Mutating a nanobody against a Bacteroidota S4 domain protein

The target is an RNA-binding S4 domain-containing protein from Bacteroidota.

Target sequence: MDKLRVDKWLWSVRIFKTRTLATNNCKKGNIKINGEKAKASANISVGDEIGVHKNGFNLVFKVQKLIAKRVGAPLAVECYEDHTSEEELNKFNDWFIGKARPEIREKGAGRPTKKERRTLEDFKDGFID

Starting nanobody, numbered sequentially along the chain: QLQLVESGGGLVQAGGSLRLSCTASGFASWMGWFRQGPGKEREFVASIFSSNGITYYADSVKGRFTISRDNAKNTLYLQMNSLKSEDTAVYYCAAADPRVDLDDPGDVYWGKGTRVTVSS

Backbone model:
Amino acid sequence: MDKLRVDKWLWSVRIFKTRTLATNNCKKGNIKINGEKAKASANISVGDEIGVHKNGFNLVFKVQKLIAKRVGAPLAVECYEDHTSEEELNKFNDWFIGKARPEIREKGAGRPTKKERRTLEDFKDGFID
Amino acid sequence: QLQLVESGGGLVQAGGSLRLSCTASGFASWMGWFRQGPGKEREFVASIFSSNGITYYADSVKGRFTISRDNAKNTLYLQMNSLKSEDTAVYYCAAADPRVDLDDPGDVYWGKGTRVTVSS
């Protein structure tokens, strides 16, 4: 396989839960191939860098394998290298720190704590099994 | 539902060492430790990213605690050295994956905690 649609690949390697989510994120301009916005139907090849703007984070994946079927997490992580910048990883850790606090915050206390940034509750475990 | 099970807590004298473990039922790219001491809010301790091994530490534990991960066993560790009475807390394992469906609040998974008591 020499080429694959980017939206299908994003779904196949579990970056998005559904094909529809992958396609819609391409339509919204959240997906880049080698730095340029991509249509959902755009093809990718091994070695391309896929930019994904998701939940306020700018993730970057270098394609290692093309697969056209959705696979479990162990196979999915073999299909790319994570090239997300350290700056973006620092932002994610700040979000992670914010999740330590209860949902309670002080009214008028200035900058909200990082725990007030909400994230998905259903963090799917399927990567190892 | 990702399940996280901590172990290794116990009673230890100040200056001593303890190693906590957290076994996950599945893969999560981002794992870490939080703790809640008596009468305190839960606070961040340390985290690690599986992809490149980058680690983060709260200032209060830097140089004394080491976070690590065994991907083959899907197990997270916290090596705690030079323990102080202020390290007394329930320690919680936490996991998240920014690469997977983080568009709904509360998608950090938590263990039930393991108690660490540091006696003087």

All structures and outcomes here are computed rather than measured, and real binding may differ.

Should Asp104Asn be adopted, the target is predicted to be held about as tightly as by the starting nanobody, our reference. Binder Asp104 only grazes target Thr119, and asparagine finds no lasting partner. The pose shifts, parting binder Arg42 from target Ala100 and binder Val108 from target Trp95, at no evident cost. The reference is replaced only when a mutant improves on it, so it stays.

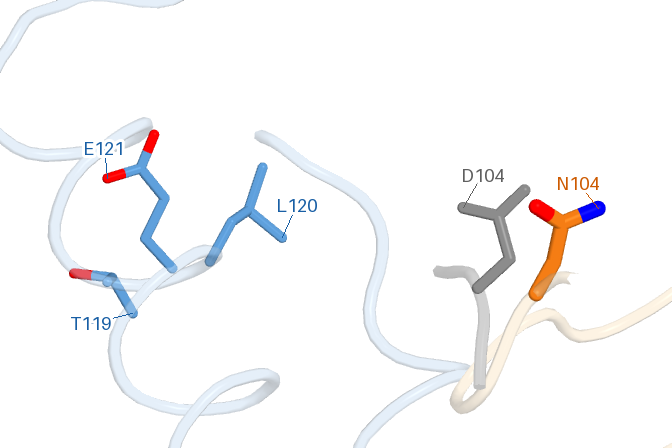
Asp104Asn near target Thr119, Leu120 and Glu121, with the old side chain gray, the new one orange and target residues blue. Here and below, any dashes link polar atoms that lie close in one sampled model; some don't hold up in repeat predictions, and the text doesn't count them.

The Leu102Ile mutant is predicted to bind much like the reference. Leucine rests against target Asn55 and Phe92, whereas isoleucine makes no stable contact, and the backbone of binder Arg99 loses its hydrogen bond to target Lys54. These contacts seem dispensable here, and the reference stands.

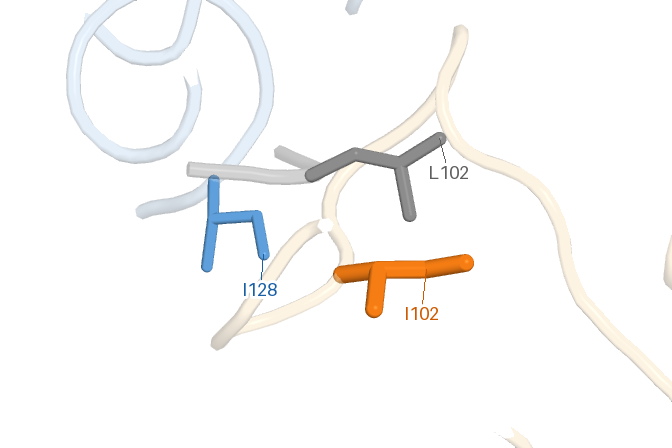
Leu102Ile near target Ile128, with the old binder overlaid on the new pose.

Trp30Met appears inconsequential for predicted binding. The tryptophan lies against Leu89, Phe92, Asn93 and Phe96 on a helical stretch of the target and hydrogen-bonds to Asn93. Methionine gives up that bond and Leu89 but keeps the remaining packing, suggesting that a sizeable nonpolar side chain is enough. Trp30 stays.

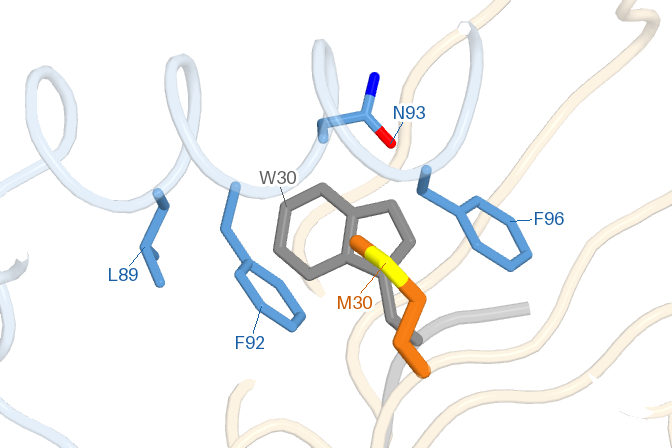
Trp30Met against target Leu89, Phe92, Asn93 and Phe96.

For Trp30Asp, the prediction is a probable large impairment, and the mutant is dropped. It cannot be placed reliably on the target, so its contacts are unknown. A short, charged side chain would plausibly fail to cover target Phe92 and Phe96, and burying it would mean stripping away its water with little in return.

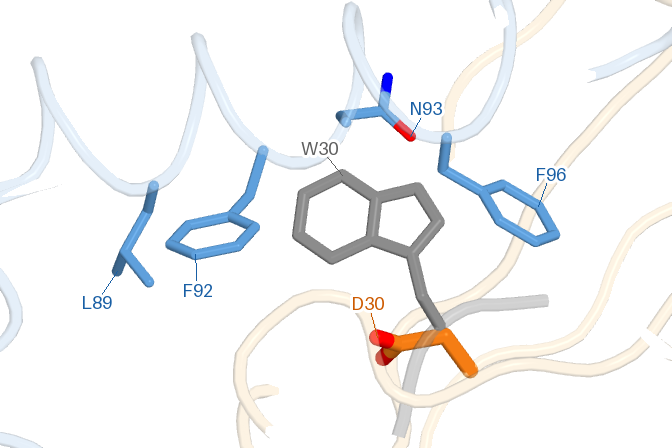
Trp30Asp with target Leu89, Phe92, Asn93 and Phe96.

Phe49Arg makes predicted binding weaker and is set aside. Phenylalanine sits against target Asp82 and Leu89. Arginine keeps Leu89 and forms a salt bridge with target Glu86, while binder Arg99 gains another with Asp82. However, binder Tyr56 loses its packing against target Asn90, and contacts with target Lys54 and Asn55 also go. New salt bridges apparently need not repay the loss of an aromatic ring and the rearrangement that follows.

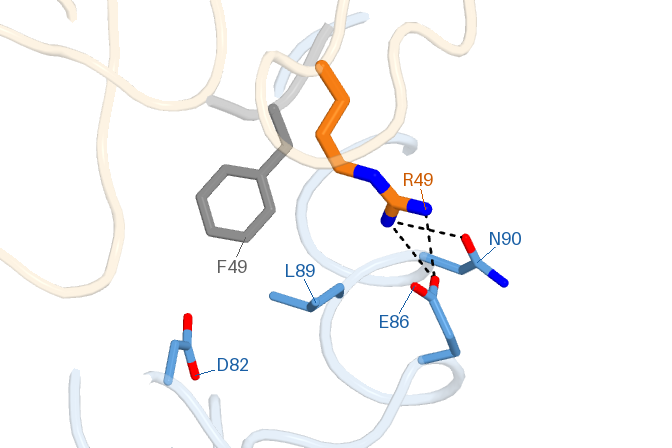
Phe49Arg among target Asp82, Glu86, Leu89 and Asn90.

Should Leu102Pro/Asp104Ser/Pro105Glu be adopted, the expected grip on the target is about the same. Position 102 leaves target Asn55 and Phe92 and merely brushes Asp125. Serine skims target Glu121, and glutamate loses proline's faint contact with target Lys99 and Thr119. Binder Asp107 may compensate, gaining packing against target Trp95 and a salt bridge with Lys99. The reference is unchanged.

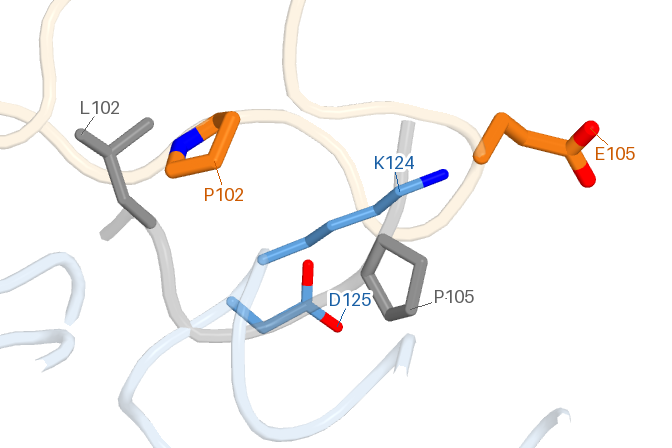
Leu102Pro and Pro105Glu near target Lys124 and Asp125, with the old binder overlaid on the new pose.

The Trp30Ser/Ala96Trp/Pro105His mutant is predicted to be a far weaker binder than the reference and is discarded. No trustworthy pose emerges. Serine removes the large nonpolar surface at position 30, and tryptophan may be too bulky where binder Ala96 meets target Trp95 and Phe96. Neither effect can be separated from the other, or from that of the histidine.

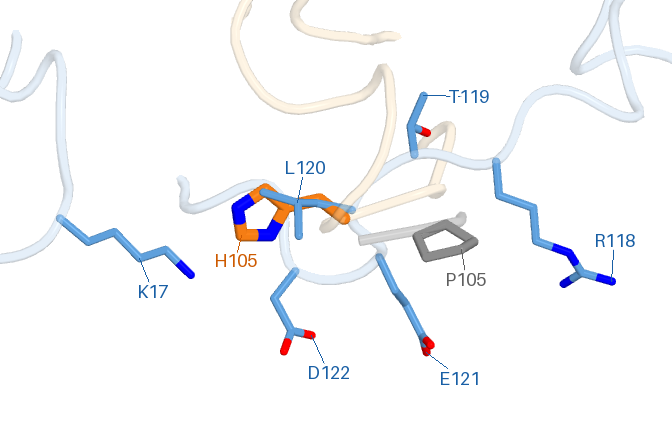
Pro105His overlaid on the reference pose, near target Lys17 and Arg118 through Asp122.

Trp30Asn/Leu102Tyr/Pro105Lys appears severely detrimental to modelled binding and is also discarded. Its placement is too uncertain for contacts to be read. A small polar residue at position 30 is again a suspect, given Trp30Asp, but the larger side chain at 102 or the new charge at 105 could contribute.

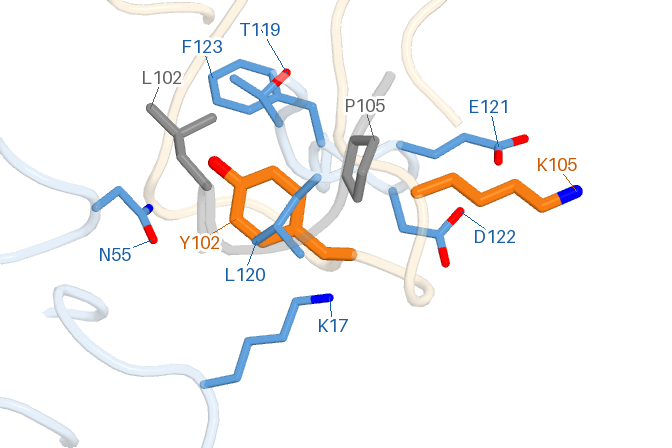
Leu102Tyr and Pro105Lys overlaid on the reference pose, near target Lys17, Asn55 and Thr119 through Phe123.

Pro105Gln is computed to be a probable wash. Proline only brushes target Lys99 and Thr119, and glutamine settles on nothing. Elsewhere, binder Phe27 reaches target Pro74, while binder Trp30 loses its hydrogen bond to target Asn93 and binder Leu102 leaves target Asn55. With no net gain, the reference stays.

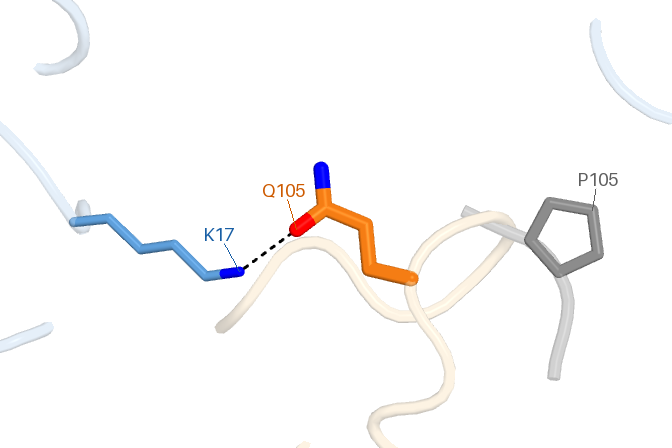
Pro105Gln near target Lys17, with the old binder overlaid on the new pose.

Ala94Arg makes no appreciable difference to predicted binding and is not kept. Both side chains touch target Phe96, and arginine adds a hydrogen bond to its backbone. Binder Phe34 and Arg42, however, both lose hold of target Ala100, so the local gain may be cancelled by the shift in pose.

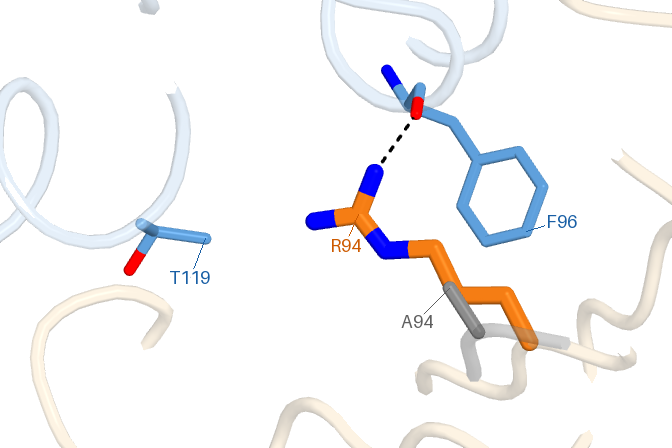
Ala94Arg with target Phe96 and Thr119.

Should Asp104Val be adopted, the target is expected to be held about equally tightly. The glancing contact with target Thr119 disappears, as does the hydrogen bond from binder Arg42 to the backbone of target Ala100. Valine finds no steady partner, so added hydrophobicity seems to buy nothing here, and the reference stands.

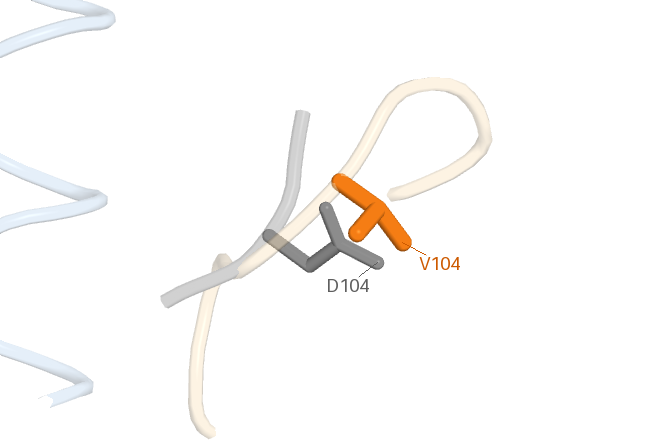
Asp104Val with the old binder overlaid on the new pose and no target residue near enough to show.

The Asp107Glu mutant is on a par with the reference in predicted binding and is not carried forward. Either acid only grazes target Trp95, so the extra length reaches nothing new. Binder Leu102 again slips off target Asn55 without apparent penalty.

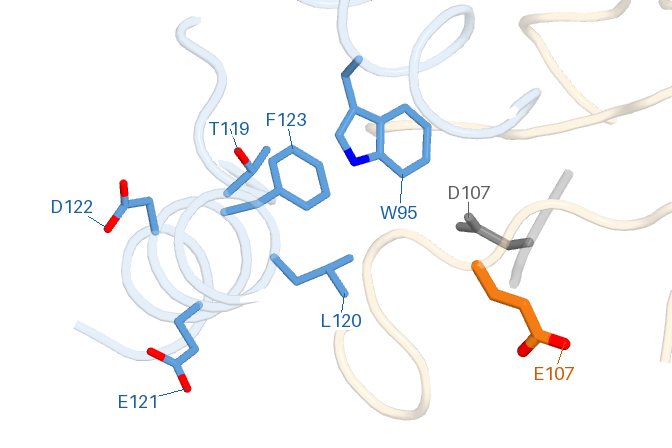
Asp107Glu near target Trp95 and Thr119 through Phe123.

Ala96Leu/Val100Thr/Asp104Ser appears detrimental to predicted binding and is dropped. The mutant has no dependable pose. In the reference, Ala96 nestles against target Trp95 and Phe96, whereas Val100 and Asp104 hardly reach target Lys54 and Thr119, respectively. Crowding by leucine is a reasonable guess, especially as Asp104Ser is tolerated in an earlier combination, but no mutant isolates it.

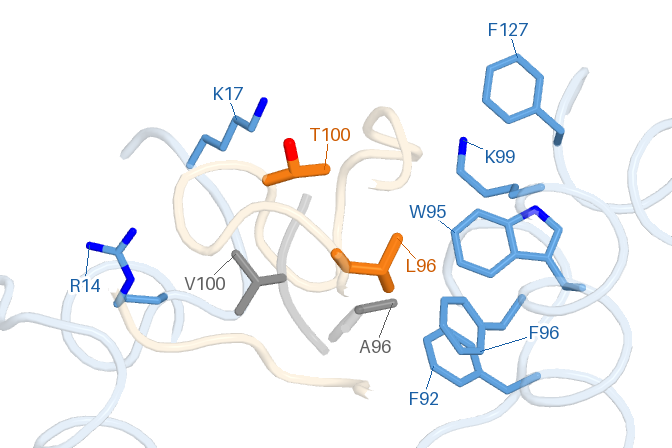
Ala96Leu and Val100Thr with target residues including Phe92, Trp95, Phe96 and Lys99.

Phe49Tyr makes predicted binding stronger, and this mutant becomes the reference. The ring still lies against target Asp82 and Leu89, and its new hydroxyl hydrogen-bonds to Asp82. As the pose adjusts, binder Phe44 meets target Phe96, binder Pro98 meets target Leu59, and binder Asp101 forms a salt bridge with target Lys54. Unlike arginine at this position, tyrosine adds a polar interaction while preserving the ring's packing, which probably explains their opposite outcomes.

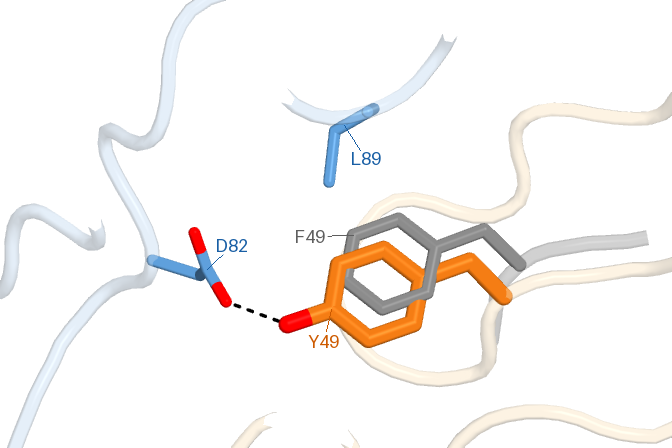
Phe49Tyr against target Asp82 and Leu89.

Should Trp30Phe/Ser51Leu/Asn52Arg be added, the target is predicted to be held more tightly still. Phenylalanine lets go of target Leu89 but covers Phe92, Asn93 and Phe96, preserving the nonpolar character of position 30. Where serine touches target Asp82, leucine reaches target Val77, a natural hydrophobic partner. Asparagine scarcely meets target Leu89, but arginine lies along target Asp82 and hydrogen-bonds to the backbone of target Thr84. These gains seem to outweigh the packing lost between binder Phe44 and target Phe96 and between binder Arg99 and target Tyr80. No single mutation can take the credit, and all three join Tyr49 in the reference.

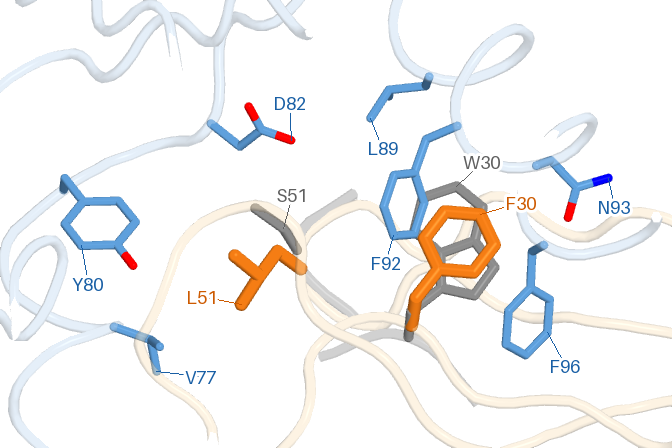
Trp30Phe and Ser51Leu with target Val77, Tyr80, Asp82, Leu89, Phe92, Asn93 and Phe96.

The Pro105Asp mutant is predicted to be a stronger binder than this reference and replaces it. Neither proline nor aspartate has a lasting contact with the target, so direct contacts do not explain the result. The backbone of binder Leu102 does gain a hydrogen bond to target Asn55, perhaps because the loop settles differently. Simply removing proline may not suffice, since Pro105Gln is neutral in the starting nanobody.

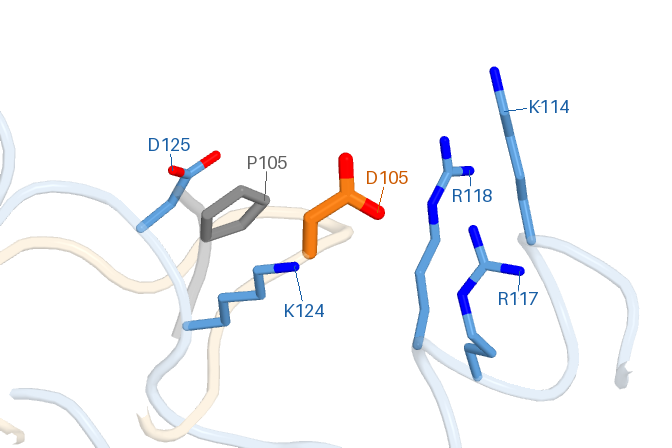
Pro105Asp with target Lys114, Arg117, Arg118, Lys124 and Asp125.

The best design overall carries Trp30Phe/Phe49Tyr/Ser51Leu/Asn52Arg/Pro105Asp. It is predicted to bind far better than the starting nanobody, and its interface is modelled with confidence.

Final nanobody: QLQLVESGGGLVQAGGSLRLSCTASGFASFMGWFRQGPGKEREFVASIYSLRGITYYADSVKGRFTISRDNAKNTLYLQMNSLKSEDTAVYYCAAADPRVDLDDDGDVYWGKGTRVTVSS

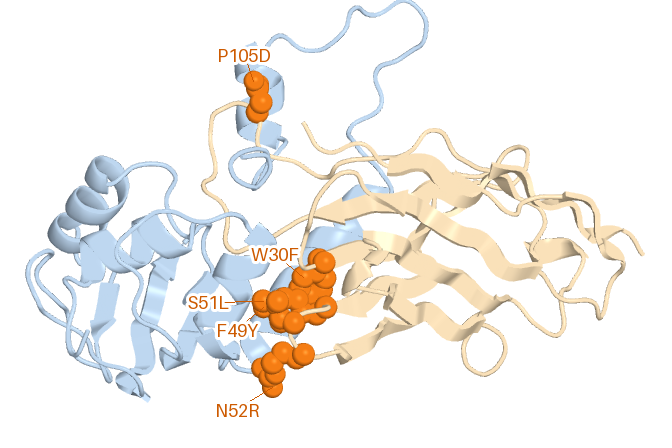
The final complex, with the target pale blue, the binder pale orange and the mutated side chains as orange spheres.

The predictions favor a binder that covers the target's helical face around Phe92, Trp95, Phe96 and Ile97 with nonpolar side chains. Binder Phe30, Phe34, Phe44, Ala94, Ala96 and Val108 provide that cover, while binder Ser47 and Tyr56 hydrogen-bond to target Asn93 and Asn90, respectively. Position 30 suits a large hydrophobic residue, whether tryptophan, methionine or phenylalanine, and position 96 is probably best kept small.

Beside this face, they favor tyrosine at binder position 49, which both packs against and hydrogen-bonds to target Asp82. Tested only as part of a group, a hydrophobic residue at 51 suits target Val77, and arginine at 52 forms a salt bridge with Asp82 in the final design. The binder loop from Pro98 to Leu102 adds backbone hydrogen bonds to target Lys54 and Asn55, with its Asp101 pairing with Lys54. Aspartate at 105 is favored, apparently indirectly.

The predictions argue against aspartate at binder position 30 and arginine at 49 and, less certainly, against other small polar residues at 30 and bulk at 96. The mutations tried at 104 and 107 show no predicted benefit. The gains come with designs that preserve the nonpolar cover and add complementary contacts around it.